Tuning an antibody Fv against a T5 Orf172 domain protein

The antibody covers a lysine-rich loop and the end of the helix leading into it, while its framework reaches neighbouring helices. This surface belongs to the target, a bacterial protein known as bacteriophage T5 Orf172 DNA-binding domain-containing protein. Every structure and binding effect described here is computed, and nothing has been measured.

Target sequence: MEYGIVYLLTNPVMPGLVKIGMTTQEGIDKRMKELYTTGVPIPFECKFACKVKKSDCLKIEKALHKAFDPQRINQNREFFRINVEQAQAILELFHHEDVTEEVTDEIQNDLTDEDKAASTKAQAKRPPLNFYEMGLQKGDILIWKDDPSISVTVLSERKVCYEGEETSISALSAKLKGYKVKHIQPTPHWFFNDRSLSEIYDETYPFEE

Starting antibody: VH: QVQLQESGPGLVKPSGTLSLTCAVSGGSISDEYLYTWVRQPPGRGLEWIGEIDDKGKTNYNPSLKSRVTISVDQSKSQFSLKLTSVTAADTAVYYCLREAEDDAAWGQGTLVTVSS VL: DIQLTQSPSSLSASVGDRVTITCRASQSINDALNWYQQKPGKAPKFLIFSASSLKSGVPSRFSGGGSGTDFTLTISSLQPEDFATYYCQQDYRGKSTFGQGTKVEIK

Co-folded model of the target and the binder:
Amino acid sequence: MEYGIVYLLTNPVMPGLVKIGMTTQEGIDKRMKELYTTGVPIPFECKFACKVKKSDCLKIEKALHKAFDPQRINQNREFFRINVEQAQAILELFHHEDVTEEVTDEIQNDLTDEDKAASTKAQAKRPPLNFYEMGLQKGDILIWKDDPSISVTVLSERKVCYEGEETSISALSAKLKGYKVKHIQPTPHWFFNDRSLSEIYDETYPFEE
Amino acid sequence: QVQLQESGPGLVKPSGTLSLTCAVSGGSISDEYLYTWVRQPPGRGLEWIGEIDDKGKTNYNPSLKSRVTISVDQSKSQFSLKLTSVTAADTAVYYCLREAEDDAAWGQGTLVTVSS
Amino acid sequence: DIQLTQSPSSLSASVGDRVTITCRASQSINDALNWYQQKPGKAPKFLIFSASSLKSGVPSRFSGGGSGTDFTLTISSLQPEDFATYYCQQDYRGKSTFGQGTKVEIK
């Protein structure tokens, strides 16, 4: 049984765009290398890829391109202003095998440390907690949700004082919850003036939609 | 994207020392993470070996503690595992990981066989 | 030492079935429990952290629950790519352990 691969790629520097393409199983490594040229500032990310029957592969790609033609930004290019999940849901009806990891590995094969670091930096999503941006100030008191006798004082944008020692609130939260990891998200666990830090954070850093 | 890659000898003699290095690329060793070794004997489950932070503080599996050393080299962006006095029971795929609250990045794994 | 016991050790299911796997800790670990998926020849894949939070990009058919000593992983509608071995891992107080694994096989 021979297979083609249909893939859905995104790039952090092209937000909202999905590349819908196909290749042969044998040609996947060459195709992924061709997609990372000097005109592409950071590597593509594979969001979904699957094997389909080779005889159907071109038909499936053309059907997707036609279905999403109103969202195609350039008729000479295979980029569509859609959510990945829209195309992925259709492909899952036809897929023989999910090969997203294999395609991701092929994209990563010849990348330098700088390429990988740039990709990681570009994928950062929500801003780090900053007390002053959230409307707090030095000297403000935060109360631990599970034990109100535990409190900290804001020292700076990201640091607090706990029992006379400067620390980050994320590290202190991990310690107080008993987690072995160095940091946890602190906002669900602390109150400022009877409001959770989660509520204040979400008001300060709303998701753009 | 961060990637972890194990390296080291695939064959170790009984009573010898298993030595592995994990190279971290696409990121640096930092205080945000723990750097961890896990192993999996063929056809068996996962066993946590131990972890190290960016400052060299370790925690080890109590059943292995007398034989295990994990170390970190920030300048090379690497951390390592030594397991002494090995036996056939130490034959496994060895994985290195970088851990946070909401993510764990795994290496591909490397098989180490303990055999004469 | 905190021991995790998974149930069942294996199960057979059909595509579309609802699957539930349990993990029991020998002492309270609050919500410091993670779930992993592992396919043959591959490294484990991180699915769920803090008992019930999905890692970014994990399909919504996966869900986790529980706290203290009793935890669950549920797949609401099993897909062909979900046949794998699932491990729970506790992340509490300086040591970590894994459950023994639960193999999910096609019926």

Residues are numbered sequentially along each chain, not by an antibody scheme. In the starting model, target K180 forms salt bridges with heavy-chain E51 and E99, and target K182 with heavy-chain D53 and D54. The light-chain loops lie along target K177 through K180. Each step makes one or more replacements in the running best, which at first is the starting antibody.

1. What does heavy-chain E99T + light-chain S96Q do? The pair is predicted to destabilize the complex severely, and the starting antibody stays the running best. Both original residues meet target K180: heavy-chain E99 in CDR-H3 through a salt bridge, and light-chain S96 in CDR-L3 through packing. Threonine removes a negative charge beside that lysine, and glutamine may crowd it. Either could be responsible, since the variant cannot be placed reliably enough to read its contacts.

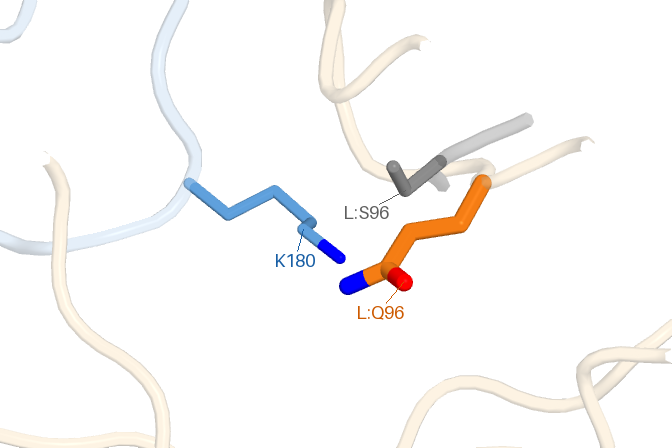
Light-chain S96Q is shown beside target K180, with the old side chain in gray, the new one in orange and the target in blue. Throughout, dashed lines are the polar contacts of just the one model drawn; a bond that most other predictions lack is treated as absent in the text.

2. How does heavy-chain D53Q + heavy-chain E101F fare? Predicted affinity falls sharply, so neither replacement is kept. In the running best, D53 in CDR-H2 rests against target K182 and pairs with its charge. Heavy-chain E101 in CDR-H3 lies against target I184 and hydrogen-bonds to the backbone of target Q185. The variant has no dependable modelled arrangement. Glutamine cannot form the salt bridge and a phenyl ring cannot form the hydrogen bond, but their separate costs are unknown.

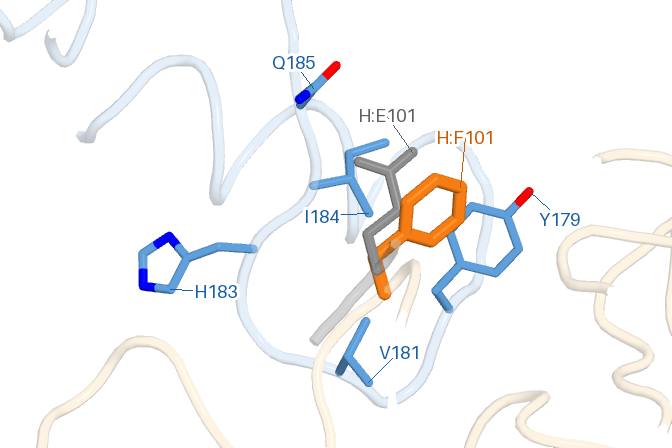
Heavy-chain E101F is shown with target Y179, V181, H183, I184 and Q185.

3. What follows from heavy-chain A100D + light-chain D91E? Predicted affinity is about unchanged, and the running best stands. Heavy-chain position 100 in CDR-H3 only grazes target V181, as alanine or as aspartate. In CDR-L3, light-chain E91 keeps both the packing and the backbone-to-backbone hydrogen bond that aspartate makes with target K180. Lengthening this acid appears to add nothing new.

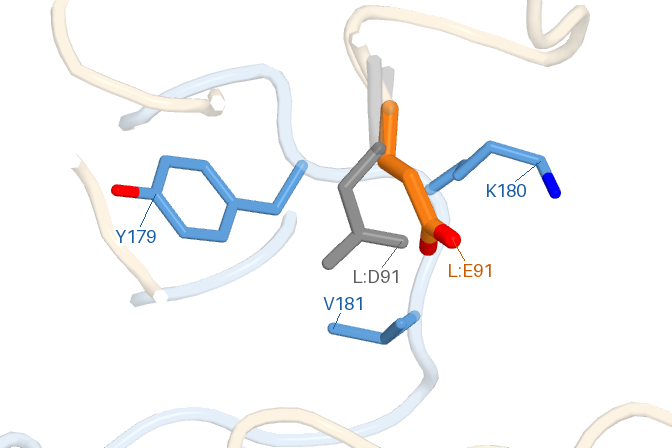
Light-chain D91E is shown with target Y179, K180 and V181.

4. What is the effect of heavy-chain L34D + heavy-chain A100L? The variant is far less likely to bind, by the model, and is set aside. L34 in CDR-H1 lies across target K180, V181 and K182, whereas heavy-chain A100 hardly reaches target V181. No trustworthy placement emerges for the variant. An acid might seem suited to the nearby lysines, but aspartate gives up leucine's nonpolar surface and is costly to bury. The added bulk at heavy-chain position 100 may also contribute.

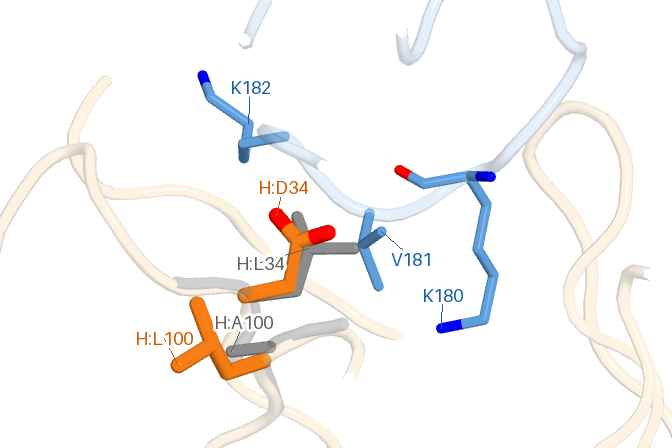
Heavy-chain L34D + A100L is overlaid on the earlier design's pose, beside target K180, V181 and K182.

5. How does the complex respond to heavy-chain L34Y + light-chain D91L? The predicted effect is roughly neutral, and the pair is not carried forward. The tyrosine covers target K180, V181 and K182 as the original leucine does. Light-chain L91 retains the backbone hydrogen bond to target K180, but neither it nor light-chain S96 now packs against that lysine. Both replacements may be tolerated, or a gain from one may offset a loss from the other.

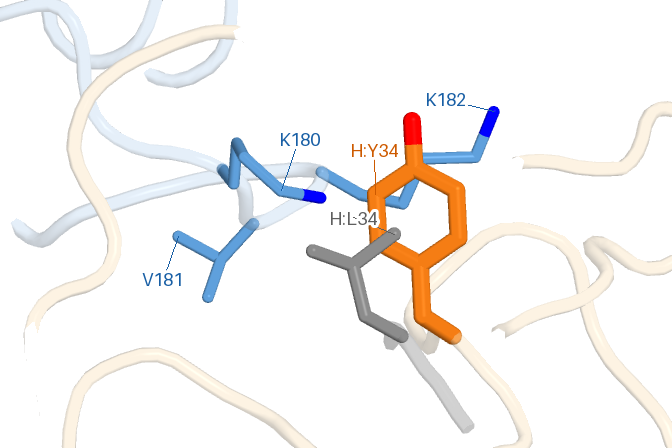
Heavy-chain L34Y is shown with target K180, V181 and K182.

6. What happens with light-chain D91Q alone? Predicted affinity rises, and this variant becomes the running best. Glutamine preserves the backbone hydrogen bond and the packing with target K180, and its side chain adds a hydrogen bond to the same lysine. The backbone of light-chain D31 also gains a hydrogen bond to target Y179. The original aspartate at light-chain position 91 makes no salt bridge, which suggests that reach and fit matter more here than negative charge.

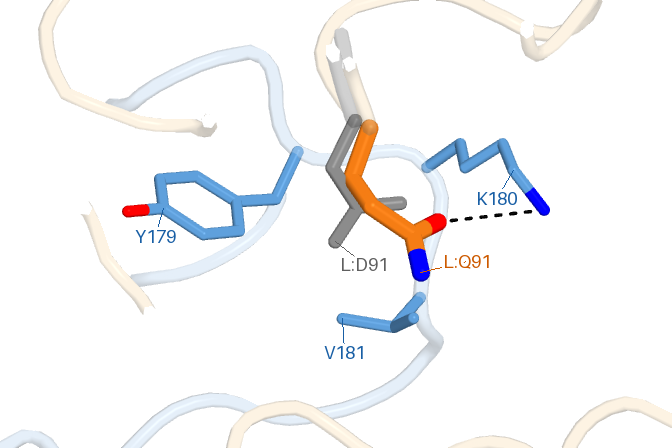
Light-chain D91Q is shown with target Y179, K180 and V181.

7. Where does heavy-chain D53F + heavy-chain K55E lead? These CDR-H2 replacements are predicted to stabilize the complex, and both join light-chain Q91 in the running best. Phenylalanine loses the salt bridge to target K182 but still lies against it. Heavy-chain K55 has no stable target contact, whereas E55 supplies a new salt bridge to target K182. A plausible reading is that the ring suits the lysine's hydrocarbon stem while the acid takes over at its charged tip. The gain comes even though target K180 loses its side-chain hydrogen bond with light-chain Q91 and its packing with light-chain S96.

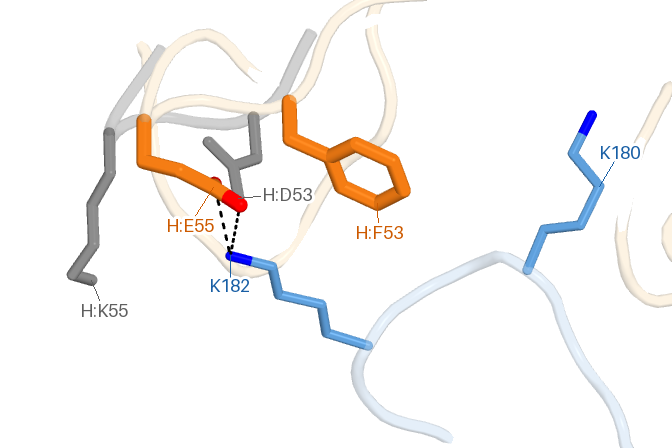
Heavy-chain D53F + K55E is shown with target K180 and K182.

8. What comes of heavy-chain E51H + light-chain D31I? The predicted effect is strongly negative, leaving the running best as it is. Heavy-chain E51 in CDR-H2 forms a salt bridge with target K180. Light-chain D31 in CDR-L1 forms one with target K177 and also hydrogen-bonds to target Y179. Histidine is mostly neutral and isoleucine is nonpolar, so both lysines presumably lose a partner. The model cannot settle on a placement, and neither replacement can be singled out.

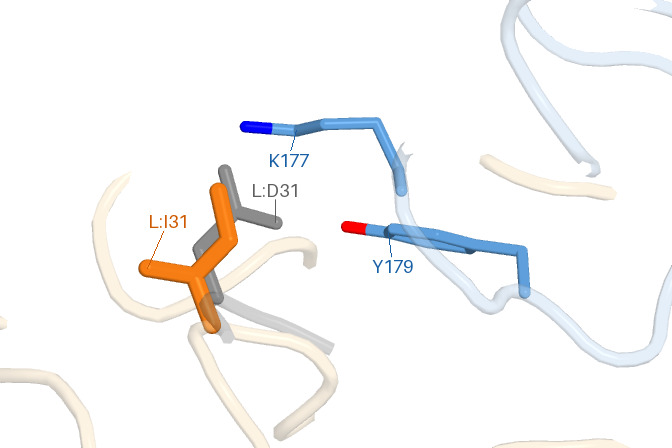
Light-chain D31I is overlaid on the earlier design's pose, beside target K177 and Y179.

9. How does heavy-chain S30D + heavy-chain E55S compare with the running best? It is less likely to bind, by the model, and is dropped. Heavy-chain position 30 in CDR-H1 makes no lasting target contact with either side chain. Serine at heavy-chain position 55 loses the salt bridge to target K182 and puts nothing in its place. That loss is the likelier cause. The antibody's net charge is unchanged, so the placement of an acid seems to be what counts.

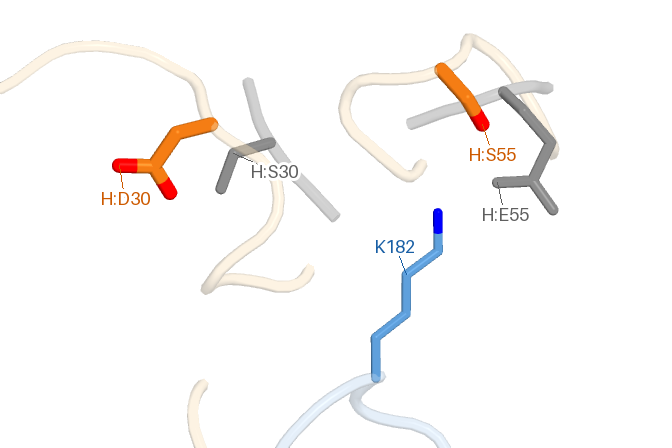
Heavy-chain S30D + E55S is shown with target K182.

10. What does heavy-chain F53Y + light-chain Q91M bring? The predicted effect is positive, and both replacements enter the running best alongside heavy-chain E55. Tyrosine keeps the ring against target K182 and adds a hydrogen bond to the backbone of target K180, a job its hydroxyl is suited to. Methionine keeps the backbone hydrogen bond to target K180 and restores packing that glutamine no longer provides at this stage. Its flexible, nonpolar side chain plausibly matches the lysine's stem. Each replacement adds a contact, so the credit cannot be assigned to just one.

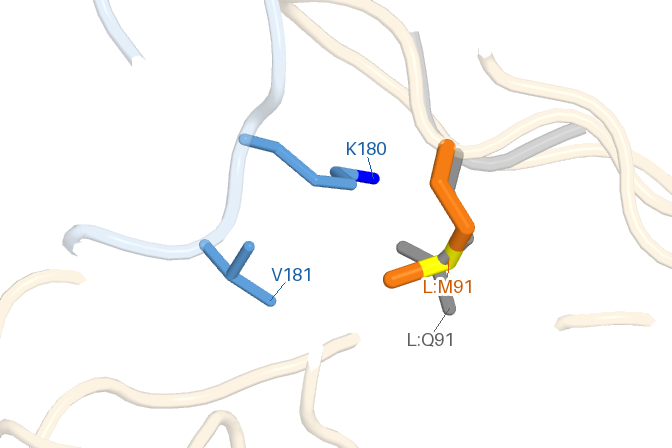
Light-chain Q91M is shown with target K180 and V181.

11. What results from heavy-chain Y53L + light-chain Y92L? Predicted affinity falls steeply, and both tyrosines stay. Heavy-chain L53 still meets target K182 but lacks the hydrogen bond to the target K180 backbone. In CDR-L3, light-chain Y92 rests on target G178, whereas leucine only brushes that glycine and its neighbours. Hydrogen bonds from light-chain N30 to target K177 and from light-chain G94 to target K180 also disappear, and new contacts from light-chain R93 to target Y179 and K180 do not compensate. A flat ring may cover the exposed backbone at a glycine better than a branched side chain, though this step does not isolate that effect.

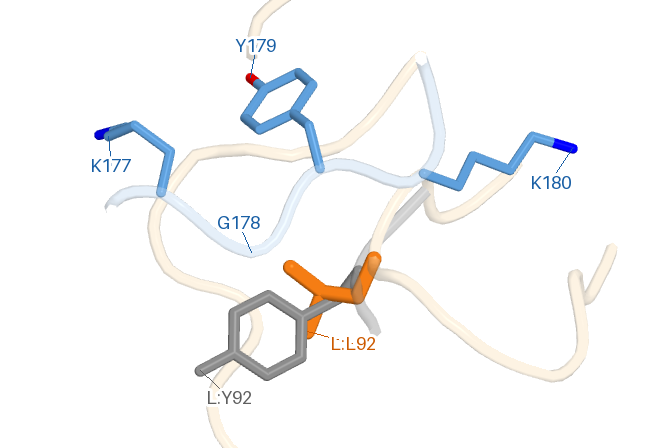
Light-chain Y92L is shown with target K177, G178, Y179 and K180.

12. What does heavy-chain Y53E do by itself? It is predicted to destabilize the complex and is not kept. Glutamate lies against target K182 and forms a salt bridge with it, but the hydrogen bond to the target K180 backbone is gone. Heavy-chain E55 also loses its own salt bridge to target K182. With heavy-chain D54 and E55 already present, another acid appears to compete for the same lysine, while tyrosine offers a different kind of contact.

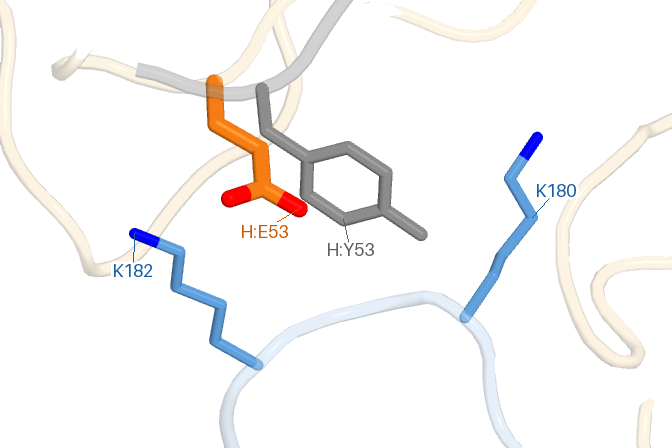
Heavy-chain Y53E is shown with target K180 and K182.

13. How does heavy-chain G26Q + light-chain A32G turn out? By the model, this variant is much less likely to bind, so the running best holds. In CDR-H1, heavy-chain G26 scarcely reaches target T120, while glutamine packs against target K116. However, heavy-chain Q1 loses its backbone hydrogen bond to that lysine. In CDR-L1, removing the methyl group of light-chain A32 leaves little contact with target Y179, and light-chain N30 and D31 lose hydrogen bonds to target K177 and Y179, respectively. Adding or removing a glycine alters backbone freedom, so either loop may have shifted.

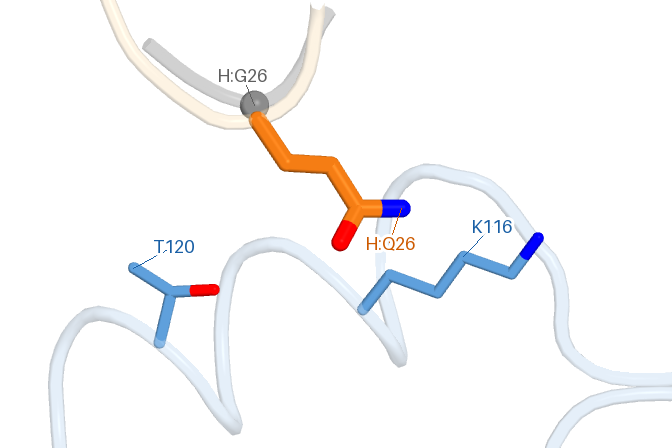
Heavy-chain G26Q is shown with target K116 and T120.

14. What is the effect of heavy-chain A100F alone? Predicted affinity falls, and alanine is retained. Despite its size, phenylalanine makes only the same glancing contact with target V181. The contacts do not explain the decline.

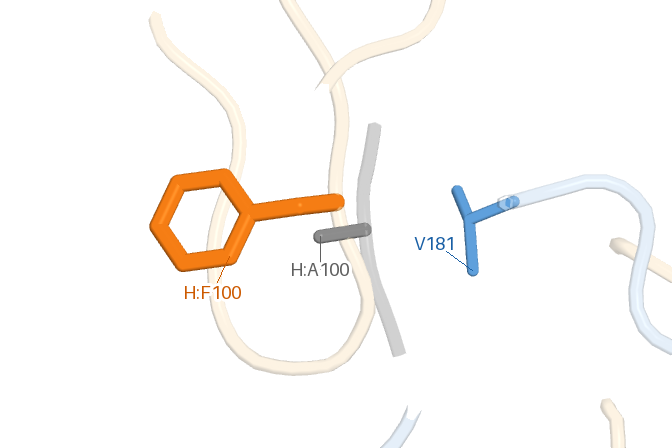
Heavy-chain A100F is shown with target V181.

The best design overall comes from step 10 and carries heavy-chain D53Y + heavy-chain K55E + light-chain D91M relative to the start. Its predicted affinity is far higher than the starting antibody's, and the model has moderate confidence in its interface.

Final antibody: VH: QVQLQESGPGLVKPSGTLSLTCAVSGGSISDEYLYTWVRQPPGRGLEWIGEIYDEGKTNYNPSLKSRVTISVDQSKSQFSLKLTSVTAADTAVYYCLREAEDDAAWGQGTLVTVSS VL: DIQLTQSPSSLSASVGDRVTITCRASQSINDALNWYQQKPGKAPKFLIFSASSLKSGVPSRFSGGGSGTDFTLTISSLQPEDFATYYCQQMYRGKSTFGQGTKVEIK

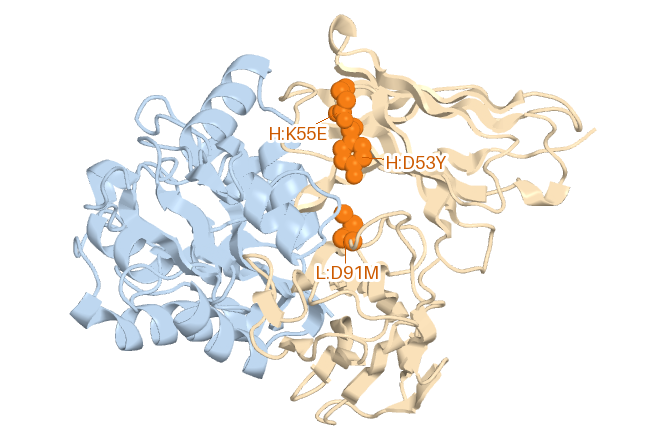
The whole final complex is shown with the target in pale blue, the antibody in pale orange and the side chains that differ from the start as orange spheres.

The predictions favor a binder built around target K180 and K182, with acids at their charged tips and uncharged side chains packed alongside. For target K180, that means heavy-chain E51 for the salt bridge, with heavy-chain L34 and light-chain M91 for packing. Glutamine also improves on aspartate at the latter position. For target K182, it means heavy-chain D54 and E55 as the acids and heavy-chain Y53 as a ring that also hydrogen-bonds to the target backbone.

Around this core, the predictions favor keeping light-chain N30 and D31 as polar partners for target K177, the small light-chain A32 against target Y179, and the aromatic light-chain Y92 over target G178. They also favor retaining heavy-chain G26, E99 and E101, the last of which meets target I184 and Q185. Support for these positions comes from paired replacements, so their individual importance is uncertain.

The predictions weigh against removing a lysine's acidic partner without supplying another, adding a further acid at heavy-chain position 53 once positions 54 and 55 are acidic, and placing a bulky nonpolar residue at heavy-chain position 100. Less certainly, they also discourage trading the packing at heavy-chain position 34 for a short acid.